# Substitutions in a minibinder against a single-stranded DNA-binding protein

The target is a single-stranded DNA-binding protein from Xanthomonadaceae, or possibly one domain of it. The site lies across its strands and adjoining loops, where hydrophobic side chains sit among polar and charged ones.

Target sequence: MHVEFKSKTSANHREYKNKWYGEQQAALHVAGADYPLPFKVNVERGHEYEPGQYNLAGDSFGTDQHGNLRLNRVRIGSRISAPPPLPKG

Starting binder, 89 residues: GPSAEQLLAAFVVVALRLQHRPERRDARPEAVLRVERRYVTAEFTAEDLGEERPGRRERVTVRFPRSSSFEEALAAMTGAAARLERLMQ

The binder lays its first helix over target Leu28, Phe39 and Val74, while its first strand pairs with the backbone of target Leu69 and Leu71. All structures and binding effects here come from computation, not measurement. Each mutant is made from the best binder so far, the incumbent, and compared with it.

## p.Arg24Leu

Is p.Arg24Leu expected to increase affinity for the target?

Yes, an increase is expected, and this mutant becomes the incumbent. Arg24, in a binder loop, has no steady target contact, and leucine only grazes target Arg73. Nearby, however, binder His20 and Asp26 gain hydrogen bonds to target Asn42 and Tyr16, respectively. Removing a positive charge may let the loop settle against this arginine-bearing surface.

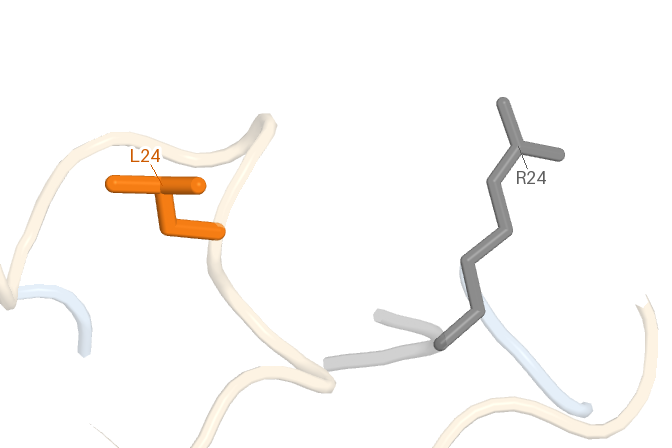
The p.Arg24Leu site, with the old binder laid onto the new pose, old side chain gray and new orange; target residues, blue in close-ups, are too distant to appear. Here and below, any dashes link polar atoms that lie close in one sampled model; the discussion ignores those that don't recur across predictions.

## p.Arg17Lys

Is p.Arg17Lys worth making?

Probably not; binding is predicted to fall sharply. Arg17, in the binder's first helix, packs against target Phe39 and hydrogen-bonds to the backbone of target Pro38. Lysine keeps the charge and packing but loses the bond, suggesting that arginine's longer reach and guanidinium group matter.

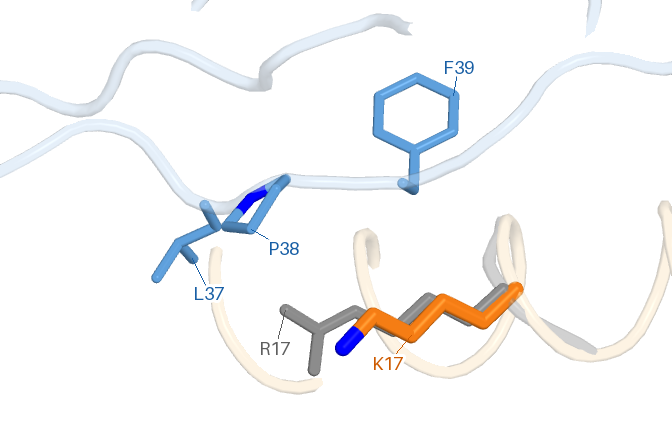
The p.Arg17Lys substitution beside target Leu37, Pro38 and Phe39.

## p.Gln19Arg and p.Ala27Ile

With p.Gln19Arg and p.Ala27Ile, would the binder be predicted to lose grip?

Yes, its predicted grip loosens greatly. Helical Gln19 rests against target Arg73 and Val74, hydrogen-bonding to the latter's backbone; arginine gives this up and brings a like charge near Arg73. In the binder's strand, isoleucine loses Ala27's backbone hydrogen bond to that same target arginine. Repulsion is plausible, but neither substitution is tested alone.

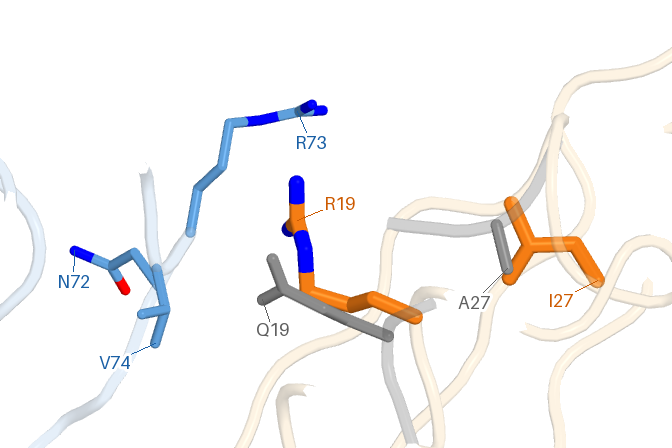
The p.Gln19Arg and p.Ala27Ile substitutions with target Asn72, Arg73 and Val74.

## p.Leu16Tyr and p.His20Ala

Are p.Leu16Tyr and p.His20Ala expected to make the binder stick better?

No, they make predicted binding much worse. In the incumbent's first helix, Leu16 nestles against target Leu28, Phe39 and Val74, while His20 contacts target Lys40, Val41 and Asn42. The mutant cannot be placed reliably on the target, so its contacts are unknown. Crowding by tyrosine, loss of histidine, or both could be responsible.

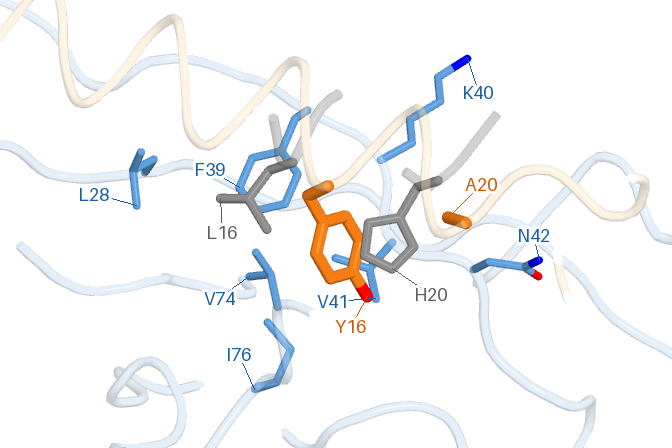
The p.Leu16Tyr and p.His20Ala substitutions with target residues including Leu28, Phe39, Asn42 and Val74.

## p.Leu16Phe

Is the p.Leu16Phe mutant predicted to bind less well than the incumbent?

Yes, its predicted binding is much weaker. Phenylalanine keeps target Phe39 and Val74, leaves Leu28, and reaches Val3, Leu56 and Ile76. Meanwhile binder Arg17 comes off target Phe39. Despite its wider reach, the ring probably fits this hydrophobic hollow poorly, consistent with the tyrosine mutant.

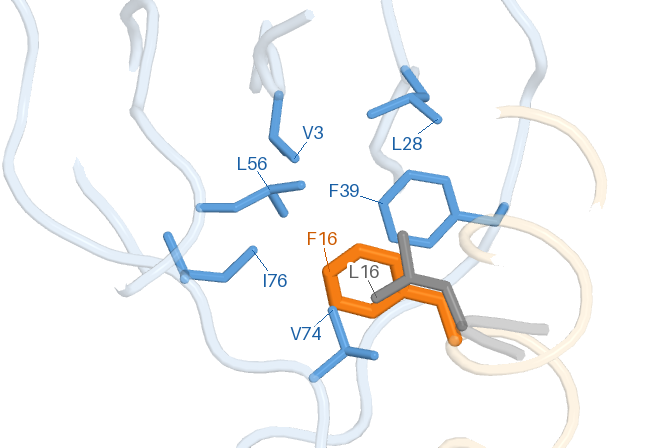
The p.Leu16Phe substitution among target Val3, Leu28, Phe39, Leu56, Val74 and Ile76.

## p.Pro29Phe

Is p.Pro29Phe expected to raise affinity?

No; essentially no change is expected. Pro29, in the binder's first strand, leans on target Arg73, and phenylalanine does likewise. Binder Gln19 and Leu24 gain backbone hydrogen bonds to that arginine without evident benefit. Proline stays.

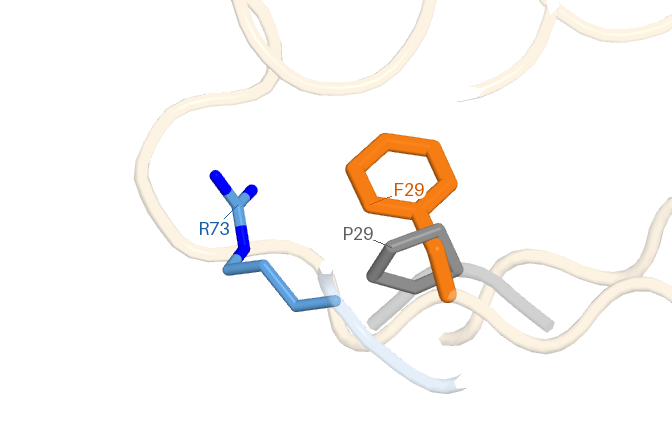
The p.Pro29Phe substitution with target Arg73.

## p.Val32Glu

Would p.Val32Glu pay off?

Probably not; a steep fall in binding is predicted. Val32, in the same strand, packs against target Arg70. Glutamate instead touches target Asn68 and lies near negatively charged Asp64, while binder Glu30 also loses its packing on target Arg70. Charge repulsion and the loss of a strand-favoring valine are likely causes.

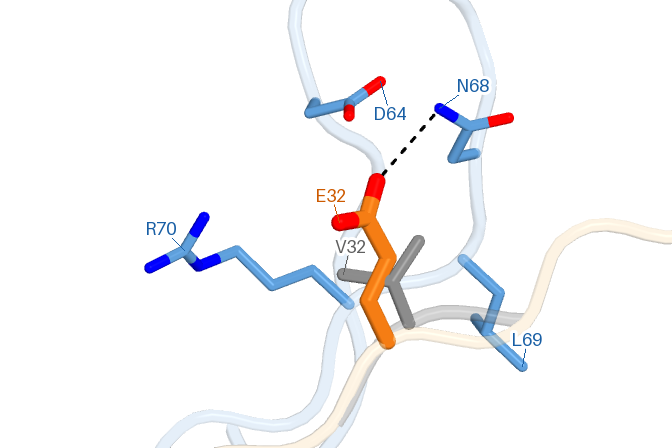
The p.Val32Glu substitution with target Asp64, Asn68, Leu69 and Arg70.

## p.Glu71Asp

Would the p.Glu71Asp mutant be expected to have a looser grip?

No, its modelled grip stays about the same. Glu71, in the binder's second helix, only brushes target Tyr35, and the shorter aspartate makes no lasting contact. There seems little to lose here, and the incumbent stands.

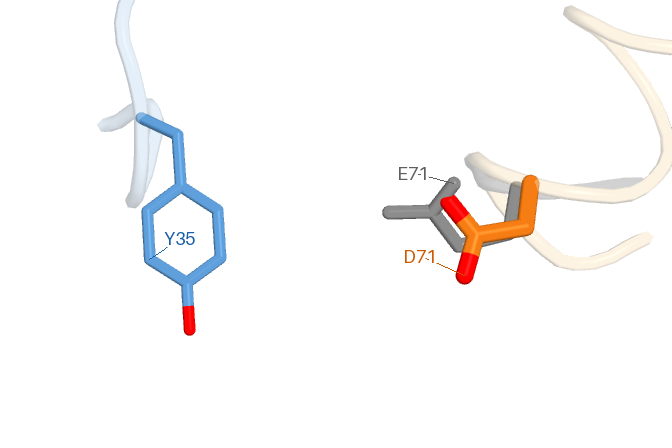
The p.Glu71Asp substitution with target Tyr35.

## p.Pro29Glu

Is p.Pro29Glu predicted to help the binder stick?

No, it makes predicted binding worse. Glutamate trades proline's packing on target Arg73 for a salt bridge with it. Since phenylalanine is tolerated here, nonpolar packing may be worth more than an ion pair that must compete with water.

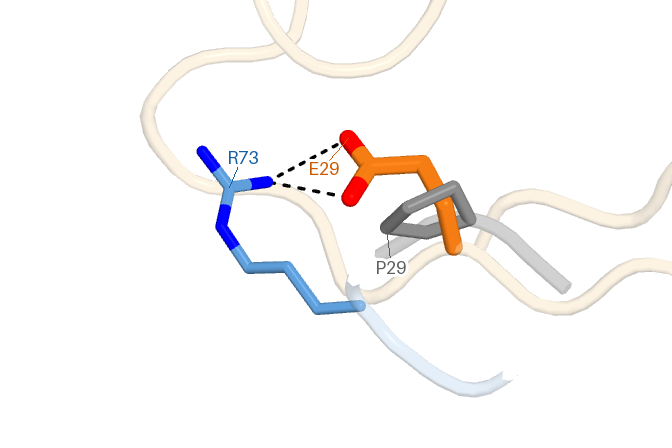
The p.Pro29Glu substitution with target Arg73.

## p.Arg25Lys

Would one expect p.Arg25Lys to bind less well than the incumbent?

No, comparable binding is predicted. In the binder's loop, both residues lie against target Tyr16 and hydrogen-bond to target Asn42; lysine also touches target Tyr21. Unlike at binder position 17, lysine preserves the hydrogen bond, which may explain the tolerance. Arginine is retained.

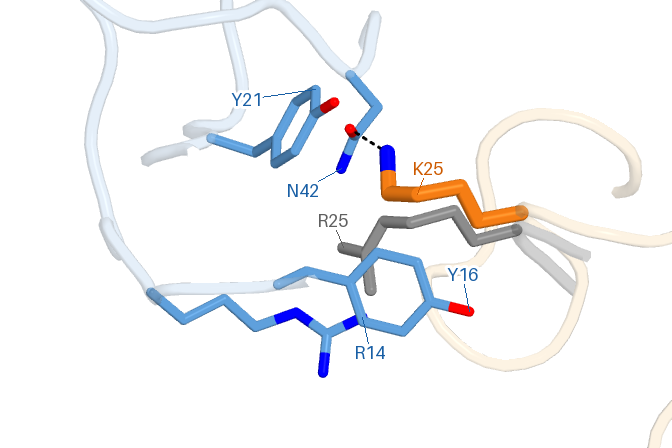
The p.Arg25Lys substitution with target Arg14, Tyr16, Tyr21 and Asn42.

## p.Glu52Asp and p.Phe70Leu

Are p.Glu52Asp and p.Phe70Leu expected to increase affinity?

No; little change is expected, and neither is carried forward from this mutant. Binder loop position 52 makes no steady contact either way. In the second helix, leucine gives up Phe70's packing on target Leu37. The pose shifts: binder Leu8 gains target Leu71, for example, while binder Arg17 loses its hydrogen bond. Gains and losses may cancel.

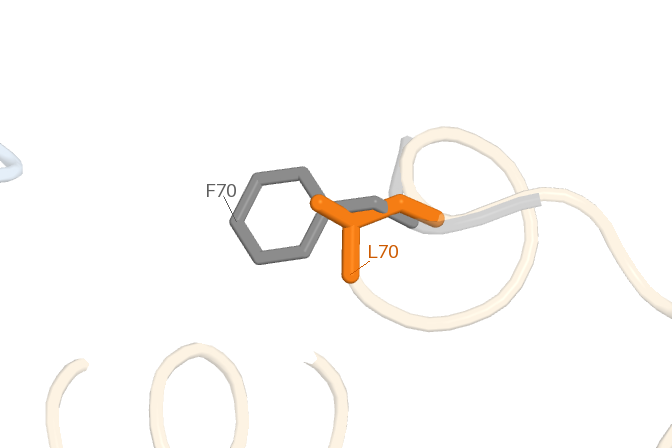
The p.Phe70Leu site, with the old binder laid onto the new pose and no target residue near enough to draw.

## p.Ala15Phe

What about p.Ala15Phe: is it worthwhile?

Probably, yes. A gain in binding is predicted, making this mutant the incumbent. Ala15, in the first helix, scarcely reaches target Leu71, whereas phenylalanine packs against target Leu71, Asn72 and Val74. The ring appears to cover a largely hydrophobic patch that alanine leaves open, outweighing the contacts that binder Ala27 and Pro29 lose with target Arg73.

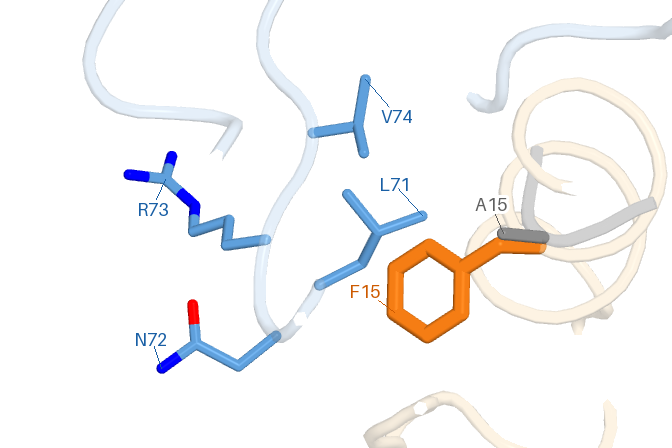
The p.Ala15Phe substitution with target Leu71, Asn72, Arg73 and Val74.

## p.Pro22Tyr and p.Phe70Leu

Would p.Pro22Tyr with p.Phe70Leu loosen the binder's modelled grip?

No, its predicted grip tightens, and both enter the incumbent. Pro22, late in the first helix, packs on target Arg14, but tyrosine has no steady partner. Binder Leu70 loses target Leu37 and merely skims target Ala33. Elsewhere, binder Glu5 and Gln6 gain packing on target Val30, though other contacts lapse. The new side chains' contacts do not explain the gain, and neither substitution can be credited alone.

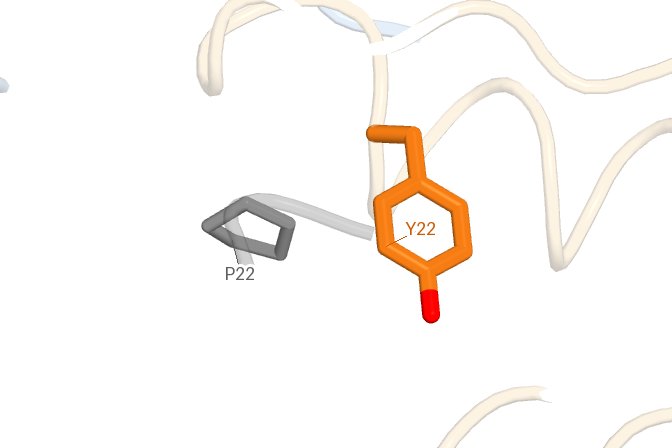
The p.Pro22Tyr site, with the old binder laid onto the new pose and no target residue within drawing range.

## p.Phe15Trp and p.Arg34Leu

Is combining p.Phe15Trp and p.Arg34Leu expected to make the binder stick better?

No, predicted binding becomes far worse. Tryptophan keeps phenylalanine's partners, target Leu71, Asn72 and Val74, and leucine in the strand still touches target Asn68. Binder Gln6 loses a hydrogen bond to target Ala31, and binder Leu24 leaves target Arg14. These changes hardly explain so large a drop, and either substitution could be responsible.

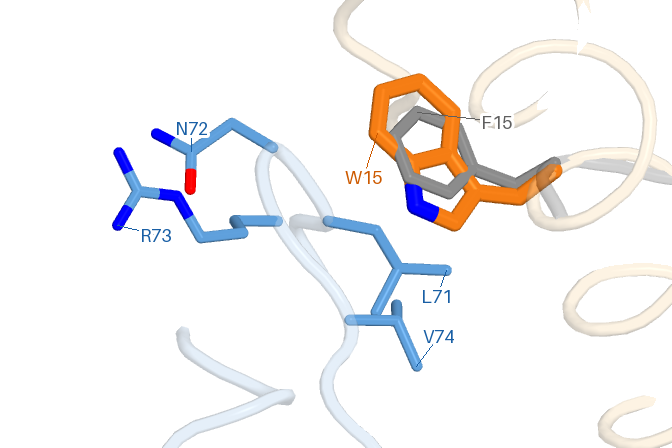
The p.Phe15Trp substitution with target Leu71, Asn72, Arg73 and Val74.

## p.Gln6Tyr

Is poorer binding expected from p.Gln6Tyr?

No, similar binding is predicted. Gln6, early in the first helix, packs on target Val30 and hydrogen-bonds to the backbone of target Ala31 and Gly32. Tyrosine loses the Ala31 bond but spreads over target Gly32 and Ala33, apparently an even trade. Glutamine stays.

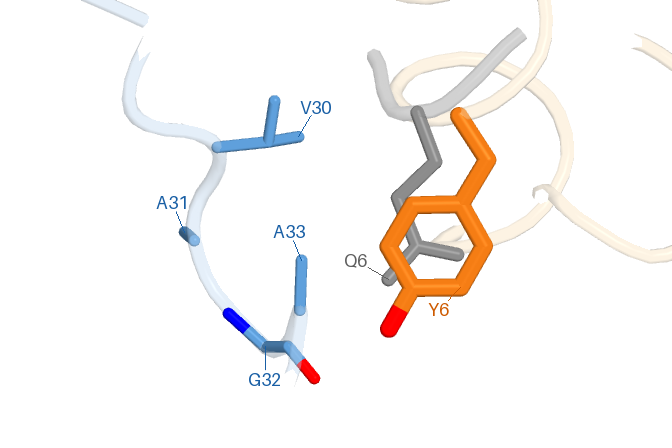
The p.Gln6Tyr substitution with target Val30, Ala31, Gly32 and Ala33.

## p.Val12Leu and p.Arg86Ala

Is higher affinity expected from p.Val12Leu and p.Arg86Ala?

No; about the same affinity is expected, so the incumbent remains. Val12, in the first helix, packs against target Leu28 and Phe61, and leucine extends to target Leu56 and Val74 too. Position 86, in the binder's second helix, has no steady contact before or after. The extra hydrophobic reach brings no apparent benefit in this pairing.

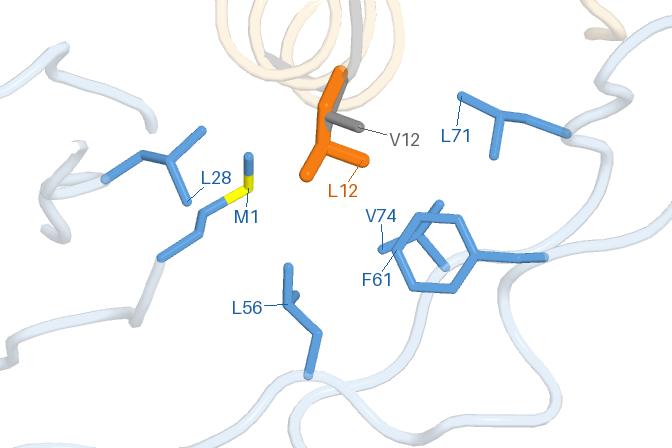
The p.Val12Leu substitution with target residues including Leu28, Leu56, Phe61 and Val74.

## The resulting binder

The best design carries p.Ala15Phe, p.Pro22Tyr, p.Arg24Leu and p.Phe70Leu. It is predicted to bind far better than the start, with a confidently modelled interface.

Its sequence: GPSAEQLLAAFVVVFLRLQHRYELRDARPEAVLRVERRYVTAEFTAEDLGEERPGRRERVTVRFPRSSSLEEALAAMTGAAARLERLMQ

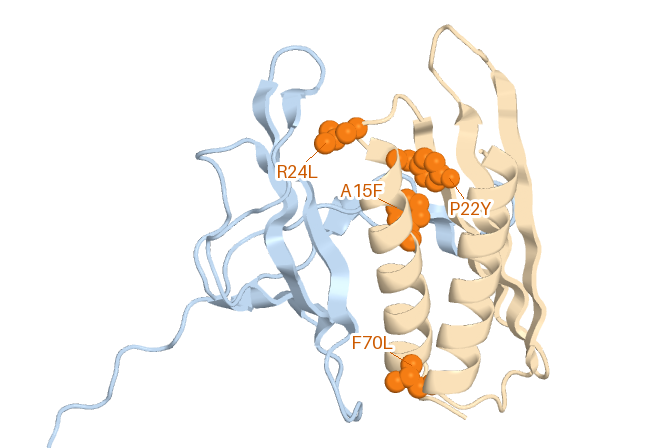
The whole final complex, with the target pale blue, the binder pale orange and side chains that differ from the start as orange spheres.

## What this target wants

The predictions favor a hydrophobic face on the binder's first helix: Phe11 and Phe15 over target Leu71, valine or leucine at 12, Val13 against target Phe39, and leucine at 16. Around it, they favor Arg17 reaching the backbone of target Pro38, with Gln19 and His20 keeping their hydrogen bonds, though those two are changed only in combinations.

In the binder's loop, uncharged Leu24 is favored, ultimately packing on target Arg14, Tyr16, Tyr21 and Asn42. In the binder's strand, Ala31 and Leu33 pair with the target backbone, Glu30 forms a salt bridge with target Arg70, and positions 29 and 32 appear to prefer nonpolar side chains.

The predictions argue against aromatic rings at binder position 16, lysine at 17 and glutamate at 29 or 32. Less certainly, they disfavor positive charge near target Arg73 and the combination of binder Trp15 with Leu34.